The starting design was a 63-residue minibinder modelled against LptC from Aliivibrio, a lipopolysaccharide export protein. Everything said here about structure and binding came from computed models, with no experimental measurement.

Target sequence: MSLKHLFMAVLLMICSWSGYNLYYDYVKGEQQTTPDQQVPVFTGKGITNNNYDVSGIRNYQINAKALARFGKTGETNFTTPHLFVFKDGELKEWEIISDLGVLNKKHELYLSGNVIVKNLLPDAAFETMTTDSMKIELTTKDFMTEDVVNLIGPTFETTGVGMKGNFTSQEATLLENVQGIYEAFTR

Starting binder: EIVVIKIDIDKYKIYLIQVGDDIYIKIEYDDDDGDKKAIIIYVDKDDDNGEKFINITIMDLDN

Computed backbone of the complex, before any changes:
């Protein structure tokens, strides 16, 4: 361990400790009024939200028009979210778009309004899936919906009511009223 | 919701914010175009399995 690294570590500890003590006293003396309604911890527009595991590998990215995070519930509300699901932290494998999204403390993302799922890899079983709402377990990459689903591929279009699947295994199962149109056209 | 630490360094304002058991680091700055931006960093714990993740969020600030 070099002297430079030791100095940097000590400096960071001193700054954090000194700032904590100094501001702790002022915060206790200058309390804000309690908000009348649930107030977010932070809000913003033009959002780039990235989630990493502790080893620094990116699990997902959510871009959005707006975000509000609430400390009491741990919920994060997204306006016009664009979710990217990564393979091995670097390759965007899936893109999921909707009008609204709510991410809870269990890492369940509830998407609603014009949900569109696009497979970004070249050898996909289907190209596009559409539905009205979707629940995504962001840790396991499991997804499900109870709404009408339309699956669109190069030569087919399949509909059903309800779907479940997994983005990592690239599996999807339509649950009820499955109907398909298969077309073998050359264009 | 309590601001625990505030550090002003040149064009950056760095906040440490505590909300219950959660800690947030907020870095406010002006970008090259003069637009106000924030970087927010926090540990995102999965309530089901206790697994921890790191969240980094970049946003425009309302002004």
């Amino acid at each position: 361990m070099s002297l430079k690294h030791l100095f940097m570590a000590v400096l960071l500890m001193i700054c954090s400790w000194s700032g904590y003590n100094l501001y702790y006293d002022y915060v206790k003396g200058e309390q804000q009024t309690t908000p009348d309604q649930q107030v977010p911890v932070f809000t913003g527009k033009g959002i780039t939200n990235n989630n990493y595991d502790v080893s620094g590998i990116r699990n997902y990215q959510i871009n959005a028009k707006a975000l509000a995070r609430f400390g009491k519930t741990g919920e994060t509300n997204f306006t016009t979210p664009h979710l990217f699901v990564f393979k091995d932290g670097e390759l965007k494998e899936w893109e999921i778009i909707s009008d609204l999204g709510v991410l809870n403390k269990k890492h369940e993302l509830y998407l609603s309004g014009n949900v569109i799922v696009k497979n970004l890899l070249p050898d996909a079983a289907f190209e596009t899936m559409t539905t009205d709402s979707m629940k995504i377990e962001l840790t396991t990459k499991d997804f499900m919906t109870e709404d009408v689903v339309n699956l669109i591929g190069p030569t087919f279009e399949t509909t059903g009511v309800g779907m479940k699947g997994n983005f990592t295994s690239q599996e999807a199962t339509l649950l009820e009223n499955v109907q398909g149109i298969y077309e073998a056209f050359t264009r | 919701e309590i601001v625990v630490i505030k550090i002003d360094i040149d064009k950056y304002k760095i906040y440490l914010i505590q909300v219950g058991d959660d800690i947030y680091i907020k870095i406010e700055y002006d970008d090259d175009d003069g637009d106000k931006k924030a970087i927010i960093i926090y540990v995102d714990k999965d309530d089901d399995n206790g697994e921890k993740f790191i969240n980094i969020t970049i946003m425009d600030l309302d002004n």

The binder's fifth strand ran alongside a target strand, with binder Ile54, Ile56, Ile58 and Asp60 making backbone hydrogen bonds to target Tyr52, Asn50, Thr48 and Lys45, respectively. Binder Tyr24, Ile40, Tyr42 and Met59 gathered around target Phe42, and both tyrosines hydrogen-bonded to target Arg69. An acidic stretch, binder Asp44 to Asp48, faced target Lys105, Lys106 and His107, with binder Phe53 also resting on that histidine. This design was the first template, meaning the best design so far, on which each variant was built and against which it was judged.

Changing Tyr42 to Trp and Asp46 to Tyr appeared to have no real effect on predicted binding. In the binder's fourth strand, Trp42 still lay against target Phe42 and Arg69 but lacked the tyrosine's hydrogen bond to the arginine. The larger Tyr46 reached target Lys105 and Lys106 as well as His107. Among other adjustments, binder Asp44 left His107 for a salt bridge with Arg69. Gains and losses may have cancelled, and the template was kept.

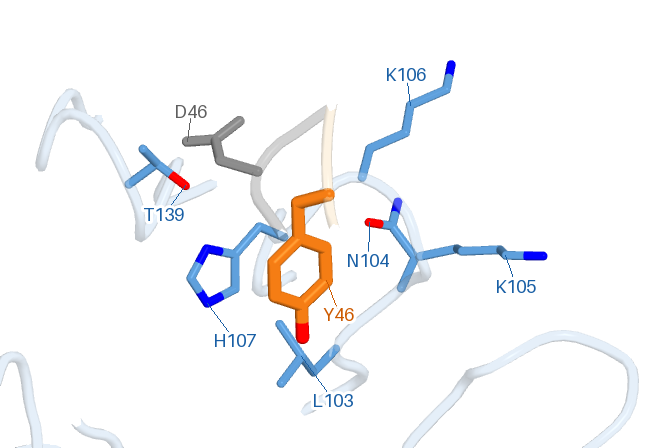
Asp46 to Tyr beside target Lys105, Lys106 and His107, with the old side chain in gray, the new one in orange and target residues in blue. These views use one predicted model apiece and draw its polar contacts as dashes; a bond that most other predictions lack is treated as absent in the text.

The variant with Ile2 to Val and Val3 to Lys was annotated as affinity-preserving in the model. Neither of these first-strand positions had held a steady contact with the target. Val2 still had none, while Lys3 only grazed target Trp17 and Asn21, and binder Ile5 came to rest on Trp17. These peripheral contacts seemed to count for little, and neither edit was retained.

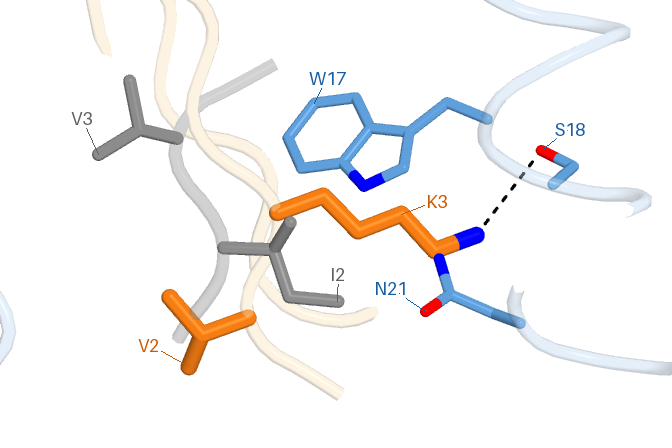
Val3 to Lys and Ile2 to Val near target Trp17 and Asn21, with the old binder laid onto the new pose.

With Tyr24 to Asp and Asp60 to Tyr, the binder was predicted to grip the target far less tightly. No reliable pose emerged, so only the old contacts offered clues. Tyr24, in the third strand, had covered target Val41, Phe42 and Arg69, a surface that a short, charged aspartate would struggle to cover. Asp60 had paired with target Lys45 through its backbone, which a tyrosine could in principle also do. The loss of Tyr24 was thus the likelier cause, though the edits were not tested apart. Both were discarded.

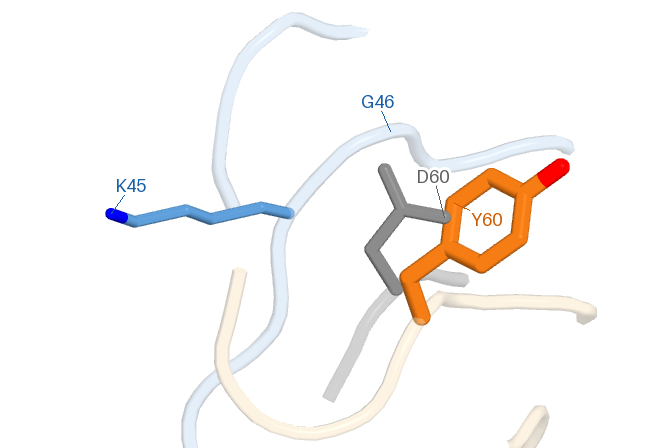
Asp60 to Tyr, with target Lys45 and Gly46.

The computed verdict on Ile2 to Met with Thr57 to Val was improved binding. Position 2 stayed clear of the target. In the fifth strand, Val57 gave up the threonine's hydrogen bond to target Asn49 but still leaned on that residue. Valine has nearly the shape of threonine and suits a strand well, so it may have supported the pairing without needing a polar partner.

The pose also shifted. Binder Asp44 traded its hydrogen bond with target His107 for a salt bridge to Arg69, binder Asn55 bonded to target Asn51, binder Asp62 met target Lys45, and binder Asp47 let go of target Lys105. The Asp44 and Asn55 contacts had also appeared in the first variant without benefit, so they were an incomplete explanation. Neither edit could be credited alone, and both went into the new template.

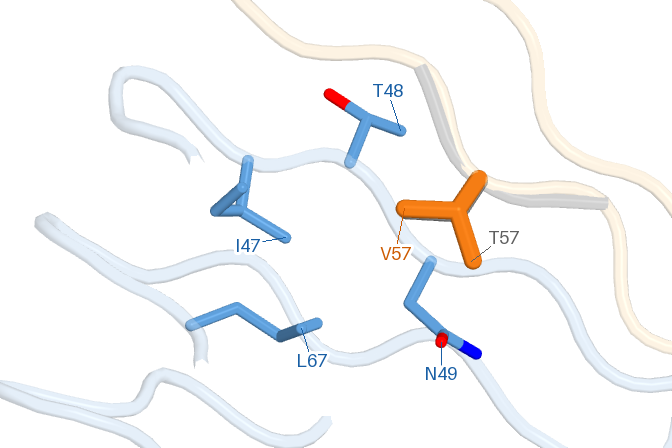
Thr57 to Val among target Ile47, Thr48, Asn49 and Leu67.

In the mutant carrying Phe53 to Tyr and Asp62 to Asn, predicted target binding was preserved. Tyr53, in the fifth strand, sat against target His107 and Thr139 as the phenylalanine had, suggesting that the added hydroxyl mattered little. Asn62, in the binder's tail, lost the aspartate's contact with target Lys45, while binder Asp46 settled against His107. The template stood.

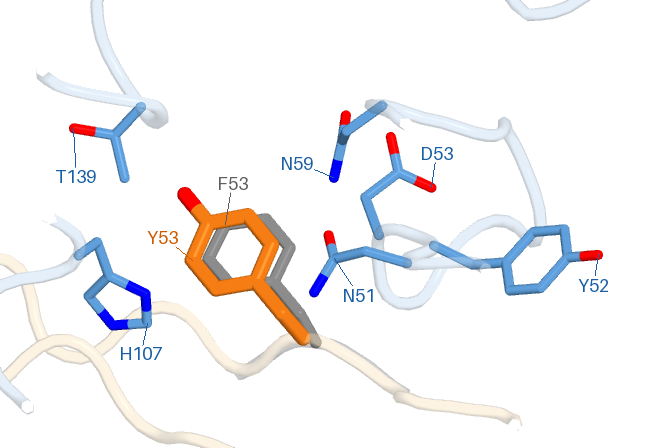
Phe53 to Tyr near target His107 and Thr139, with the old binder laid onto the new pose.

In this model, Phe53 to Tyr with Ile58 to Val appeared to leave the binder no better or worse at binding the target. This time Tyr53 touched target Asp53 and Thr139 instead of His107. Val58 kept the backbone hydrogen bond to target Thr48, as expected of another branched, strand-favoring residue. Neither edit was adopted.

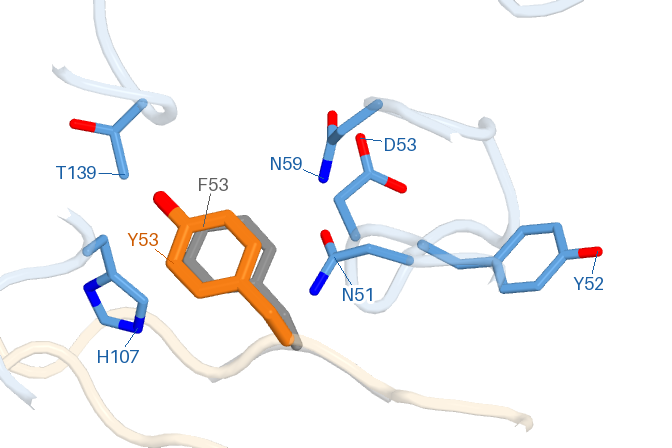
Phe53 to Tyr near target Asp53, His107 and Thr139, with the old binder laid onto the new pose.

Ile40 to Phe together with Tyr42 to Phe appeared to make little difference to modelled binding. Both new rings in the fourth strand lay against target Phe42, and the one at position 42 still met target Arg69, though it could no longer hydrogen-bond. Binder Met59 lost touch with target Thr43, as did binder Asp62 with target Lys45. As with the earlier tryptophan, the result suggested that the ring at position 42 sufficed without a hydroxyl. The template was unchanged.

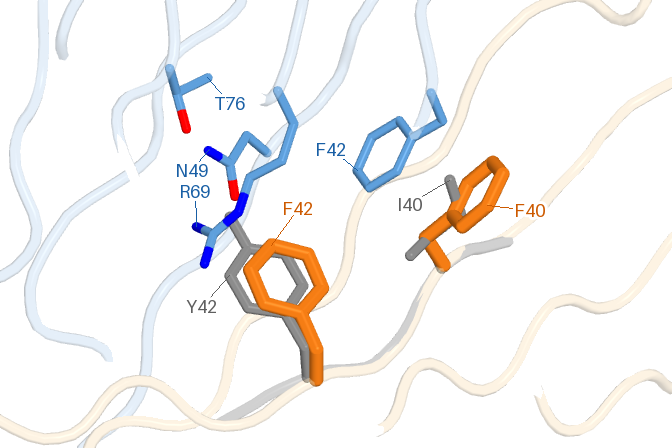
Tyr42 to Phe and Ile40 to Phe around target Phe42 and Arg69.

The variant combining Ile39 to Thr and Asp46 to Asn was annotated as affinity-enhancing by prediction. Position 39, in the fourth strand, had no steady target contact before or after. Asp46 had only brushed target Lys105 and His107, whereas Asn46 settled against Lys106. Binder Asp22 gained a salt bridge to Lys105, binder Asp44 came against the same lysine, and binder Asp48 against Lys106. In exchange, binder Tyr42 lost its hydrogen bond to target Arg69, and binder Phe53 and Asp62 left target Thr139 and Lys45, respectively.

Removing a charge from a crowded acidic stretch may have helped the remaining aspartates arrange themselves around the lysines, although a contribution from Thr39 could not be excluded. Both edits were carried forward as the new template.

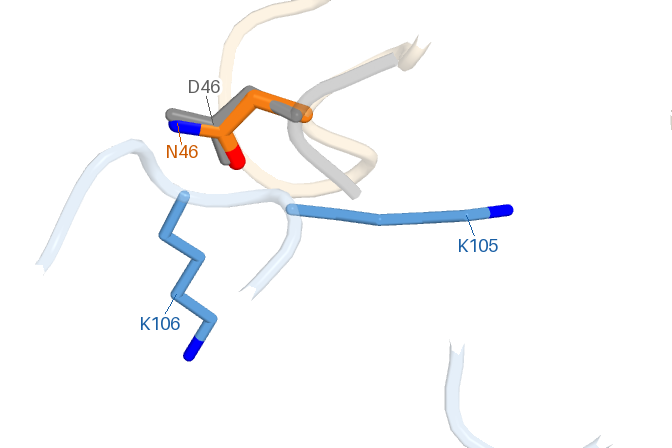
Asp46 to Asn beside target Lys105 and Lys106, with the old binder laid onto the new pose.

The form of the binder with Gln18 to Arg and Ile58 to Val was predicted to grip the target about as tightly. Gln18, in the second strand, had made no lasting contact. Arg18 reached target Trp17, hydrogen-bonded to the backbone of target Asn21 and formed a salt bridge with target Asp25. Val58 kept its backbone pairing with target Thr48, and binder Asp44 came away from target Lys105. The new contacts near the target's N-terminus brought no net gain, and the template stayed.

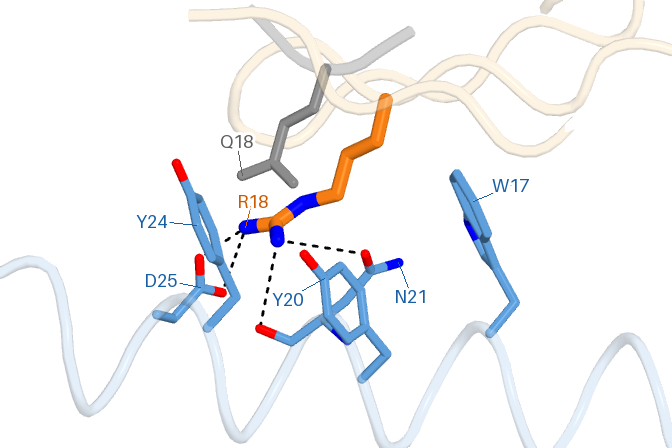
Gln18 to Arg with target Trp17, Asn21 and Asp25.

For Ile5 to Glu with Ile58 to Val, the model's verdict was unchanged binding. Glu5, in the first strand, touched target Trp17, where the isoleucine had no steady partner, and Val58 remained bonded to target Thr48. Binder Asp47 took over at target Lys105 as binder Asp22 and Asp44 withdrew. Binder Val57 also gained target Ile47, while binder Asp60 lost its packing against target Lys45. This looked like an even exchange, and the edits were dropped.

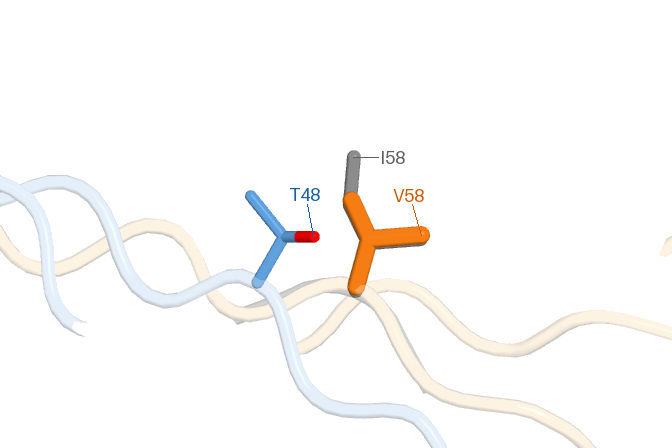
Ile58 to Val opposite target Thr48.

The mutant with Asp47 to Glu and Lys52 to Glu also had its predicted binding preserved. Loop residue Asp47 had no steady contact in this template, but Glu47 lay against target Lys105 and formed a backbone hydrogen bond with it. Binder Asp22 and Asp44 again lost that lysine. Position 52, at the margin of the fifth strand's contacts, only skimmed target Val54 with either charge, which may explain why the reversal was tolerated. The template was retained.

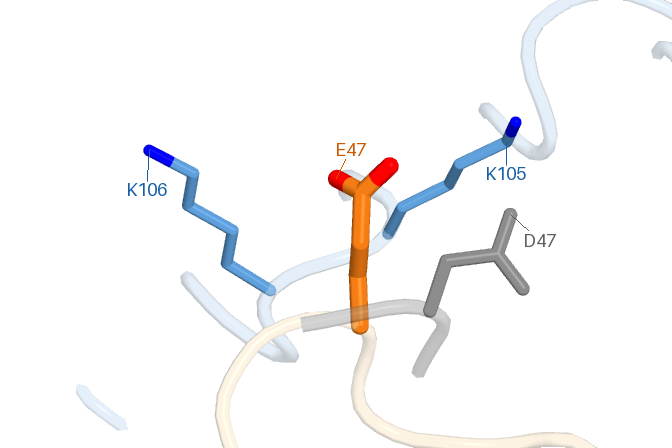
Asp47 to Glu beside target Lys105 and Lys106.

In this model, Asp44 to Lys with Asn46 to Phe appeared to leave the binder much worse at binding the target. The complex had no dependable pose. Asp44 had formed a salt bridge with target Arg69 and touched target Lys105, so a lysine there would bring positive charge into an already positive patch. Phe46 replaced the asparagine that had rested on target Lys106. Since tyrosine had been tolerated at position 46 in an earlier template, charge repulsion was the more plausible cause, though it was not isolated. Neither edit was kept.

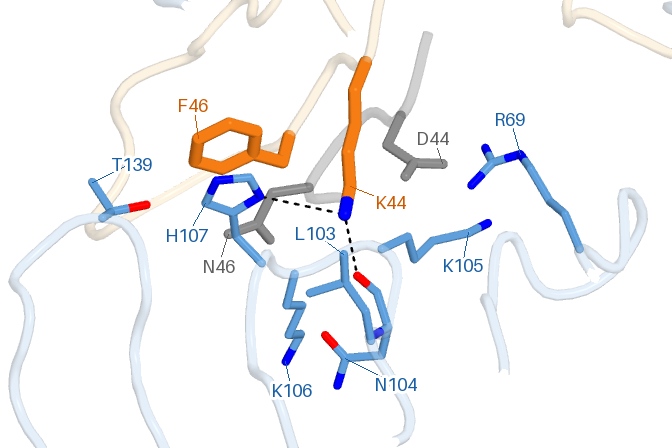
Asn46 to Phe and Asp44 to Lys near target Arg69, Lys105, Lys106 and His107.

Asp47 to Glu paired with Ile58 to Val appeared to have no appreciable effect on computed binding. Glu47 again engaged target Lys105 while binder Asp22 and Asp44 released it, and Val58 held the backbone bond to target Thr48. Binder Val57 picked up target Ile47, and binder Asp60 stopped packing against target Lys45. Lys105 seemed about equally well served by either set of acidic partners, and the template carried on.

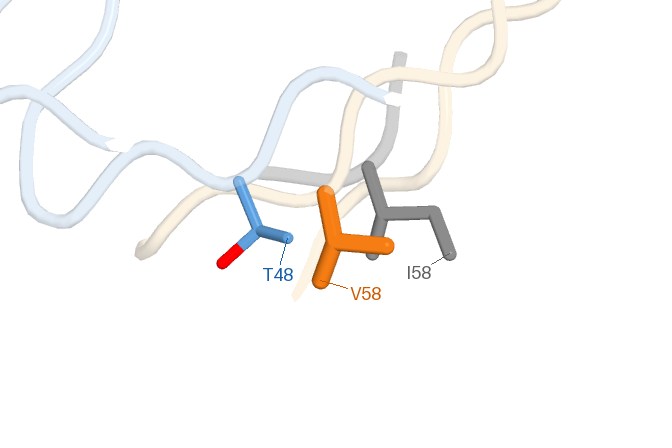
Ile58 to Val next to target Thr48.

The variant with Gln18 to Arg and Val43 to Ile was annotated as affinity-preserving in the prediction. Neither position held a steady target contact before or after, and binder Asp44 slipped off target Lys105. Arg18 did not recover its earlier links to the target's N-terminal region, which suggested that they were incidental. The template was left as it was.

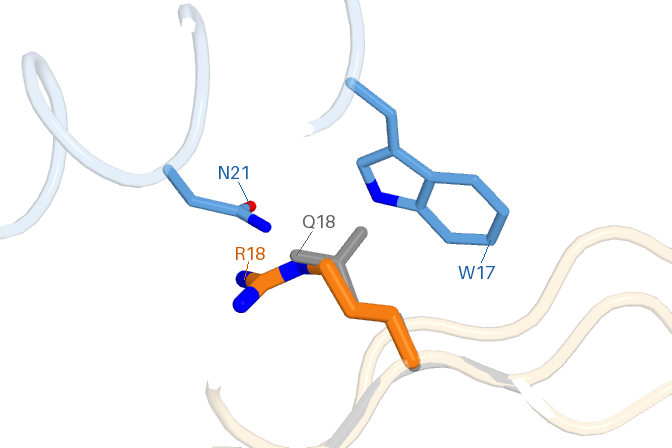
Gln18 to Arg with target Trp17 and Asn21, the old binder laid onto the new pose.

The Lys11 to Met and Phe53 to Gly form was predicted to grip the target less tightly. Loop position 11 stayed away from the target. Phe53 had rested on target His107, whereas Gly53 only brushed target Asn51 and Tyr52. The pose shifted, with binder Tyr42 regaining its hydrogen bond to target Arg69 and binder Asp44 leaving target Lys105. Glycine both removes the ring and tends to loosen a strand, so it probably drove the decline, although Met11 was never tested separately. The edits were set aside.

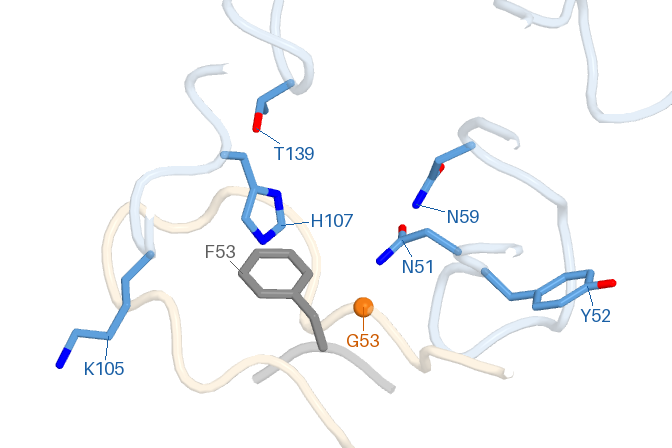
Phe53 to Gly among target Asn51, Tyr52 and His107.

The best design overall was the template carrying Ile2 to Met, Ile39 to Thr, Asp46 to Asn and Thr57 to Val. It was predicted to bind better than the starting design, and its interface was modelled with confidence.

Final binder: EMVVIKIDIDKYKIYLIQVGDDIYIKIEYDDDDGDKKATIIYVDKNDDNGEKFINIVIMDLDN

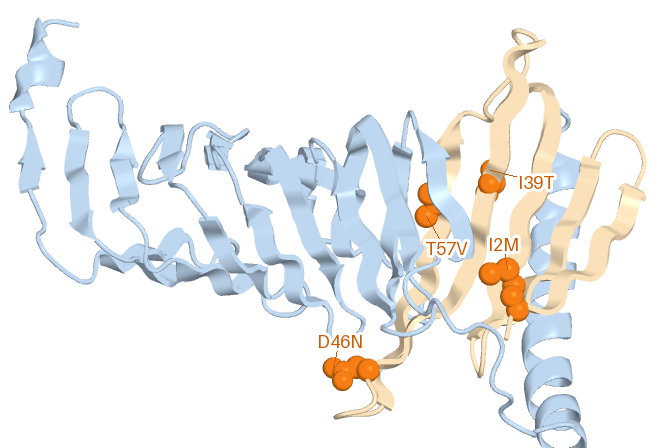
The whole final complex, with the target in pale blue, the binder in pale orange and the side chains that differ from the start as orange spheres.

The predictions favored a binder that paired its fifth strand with target Lys45 to Tyr52 through the backbone of positions 54, 56, 58 and 60. Branched, strand-forming residues suited this edge, with valine at 57 and either isoleucine or valine at 58. They also favored a hydrophobic cluster around target Val41 and Phe42, made of binder Val19, Tyr24, Met59, isoleucine or phenylalanine at 40 and an aromatic ring at 42. Position 53, near target His107, did equally well with phenylalanine or tyrosine. Facing target Arg69, Lys105 and Lys106, the favored arrangement was acidic residues at 22, 44 and 48, with a neutral asparagine at 46.

The substitutions to avoid, each inferred from a paired edit, were a small charged residue in place of Tyr24, a positive charge at 44 and glycine at 53. Extra contacts around target Trp17 offered no predicted advantage.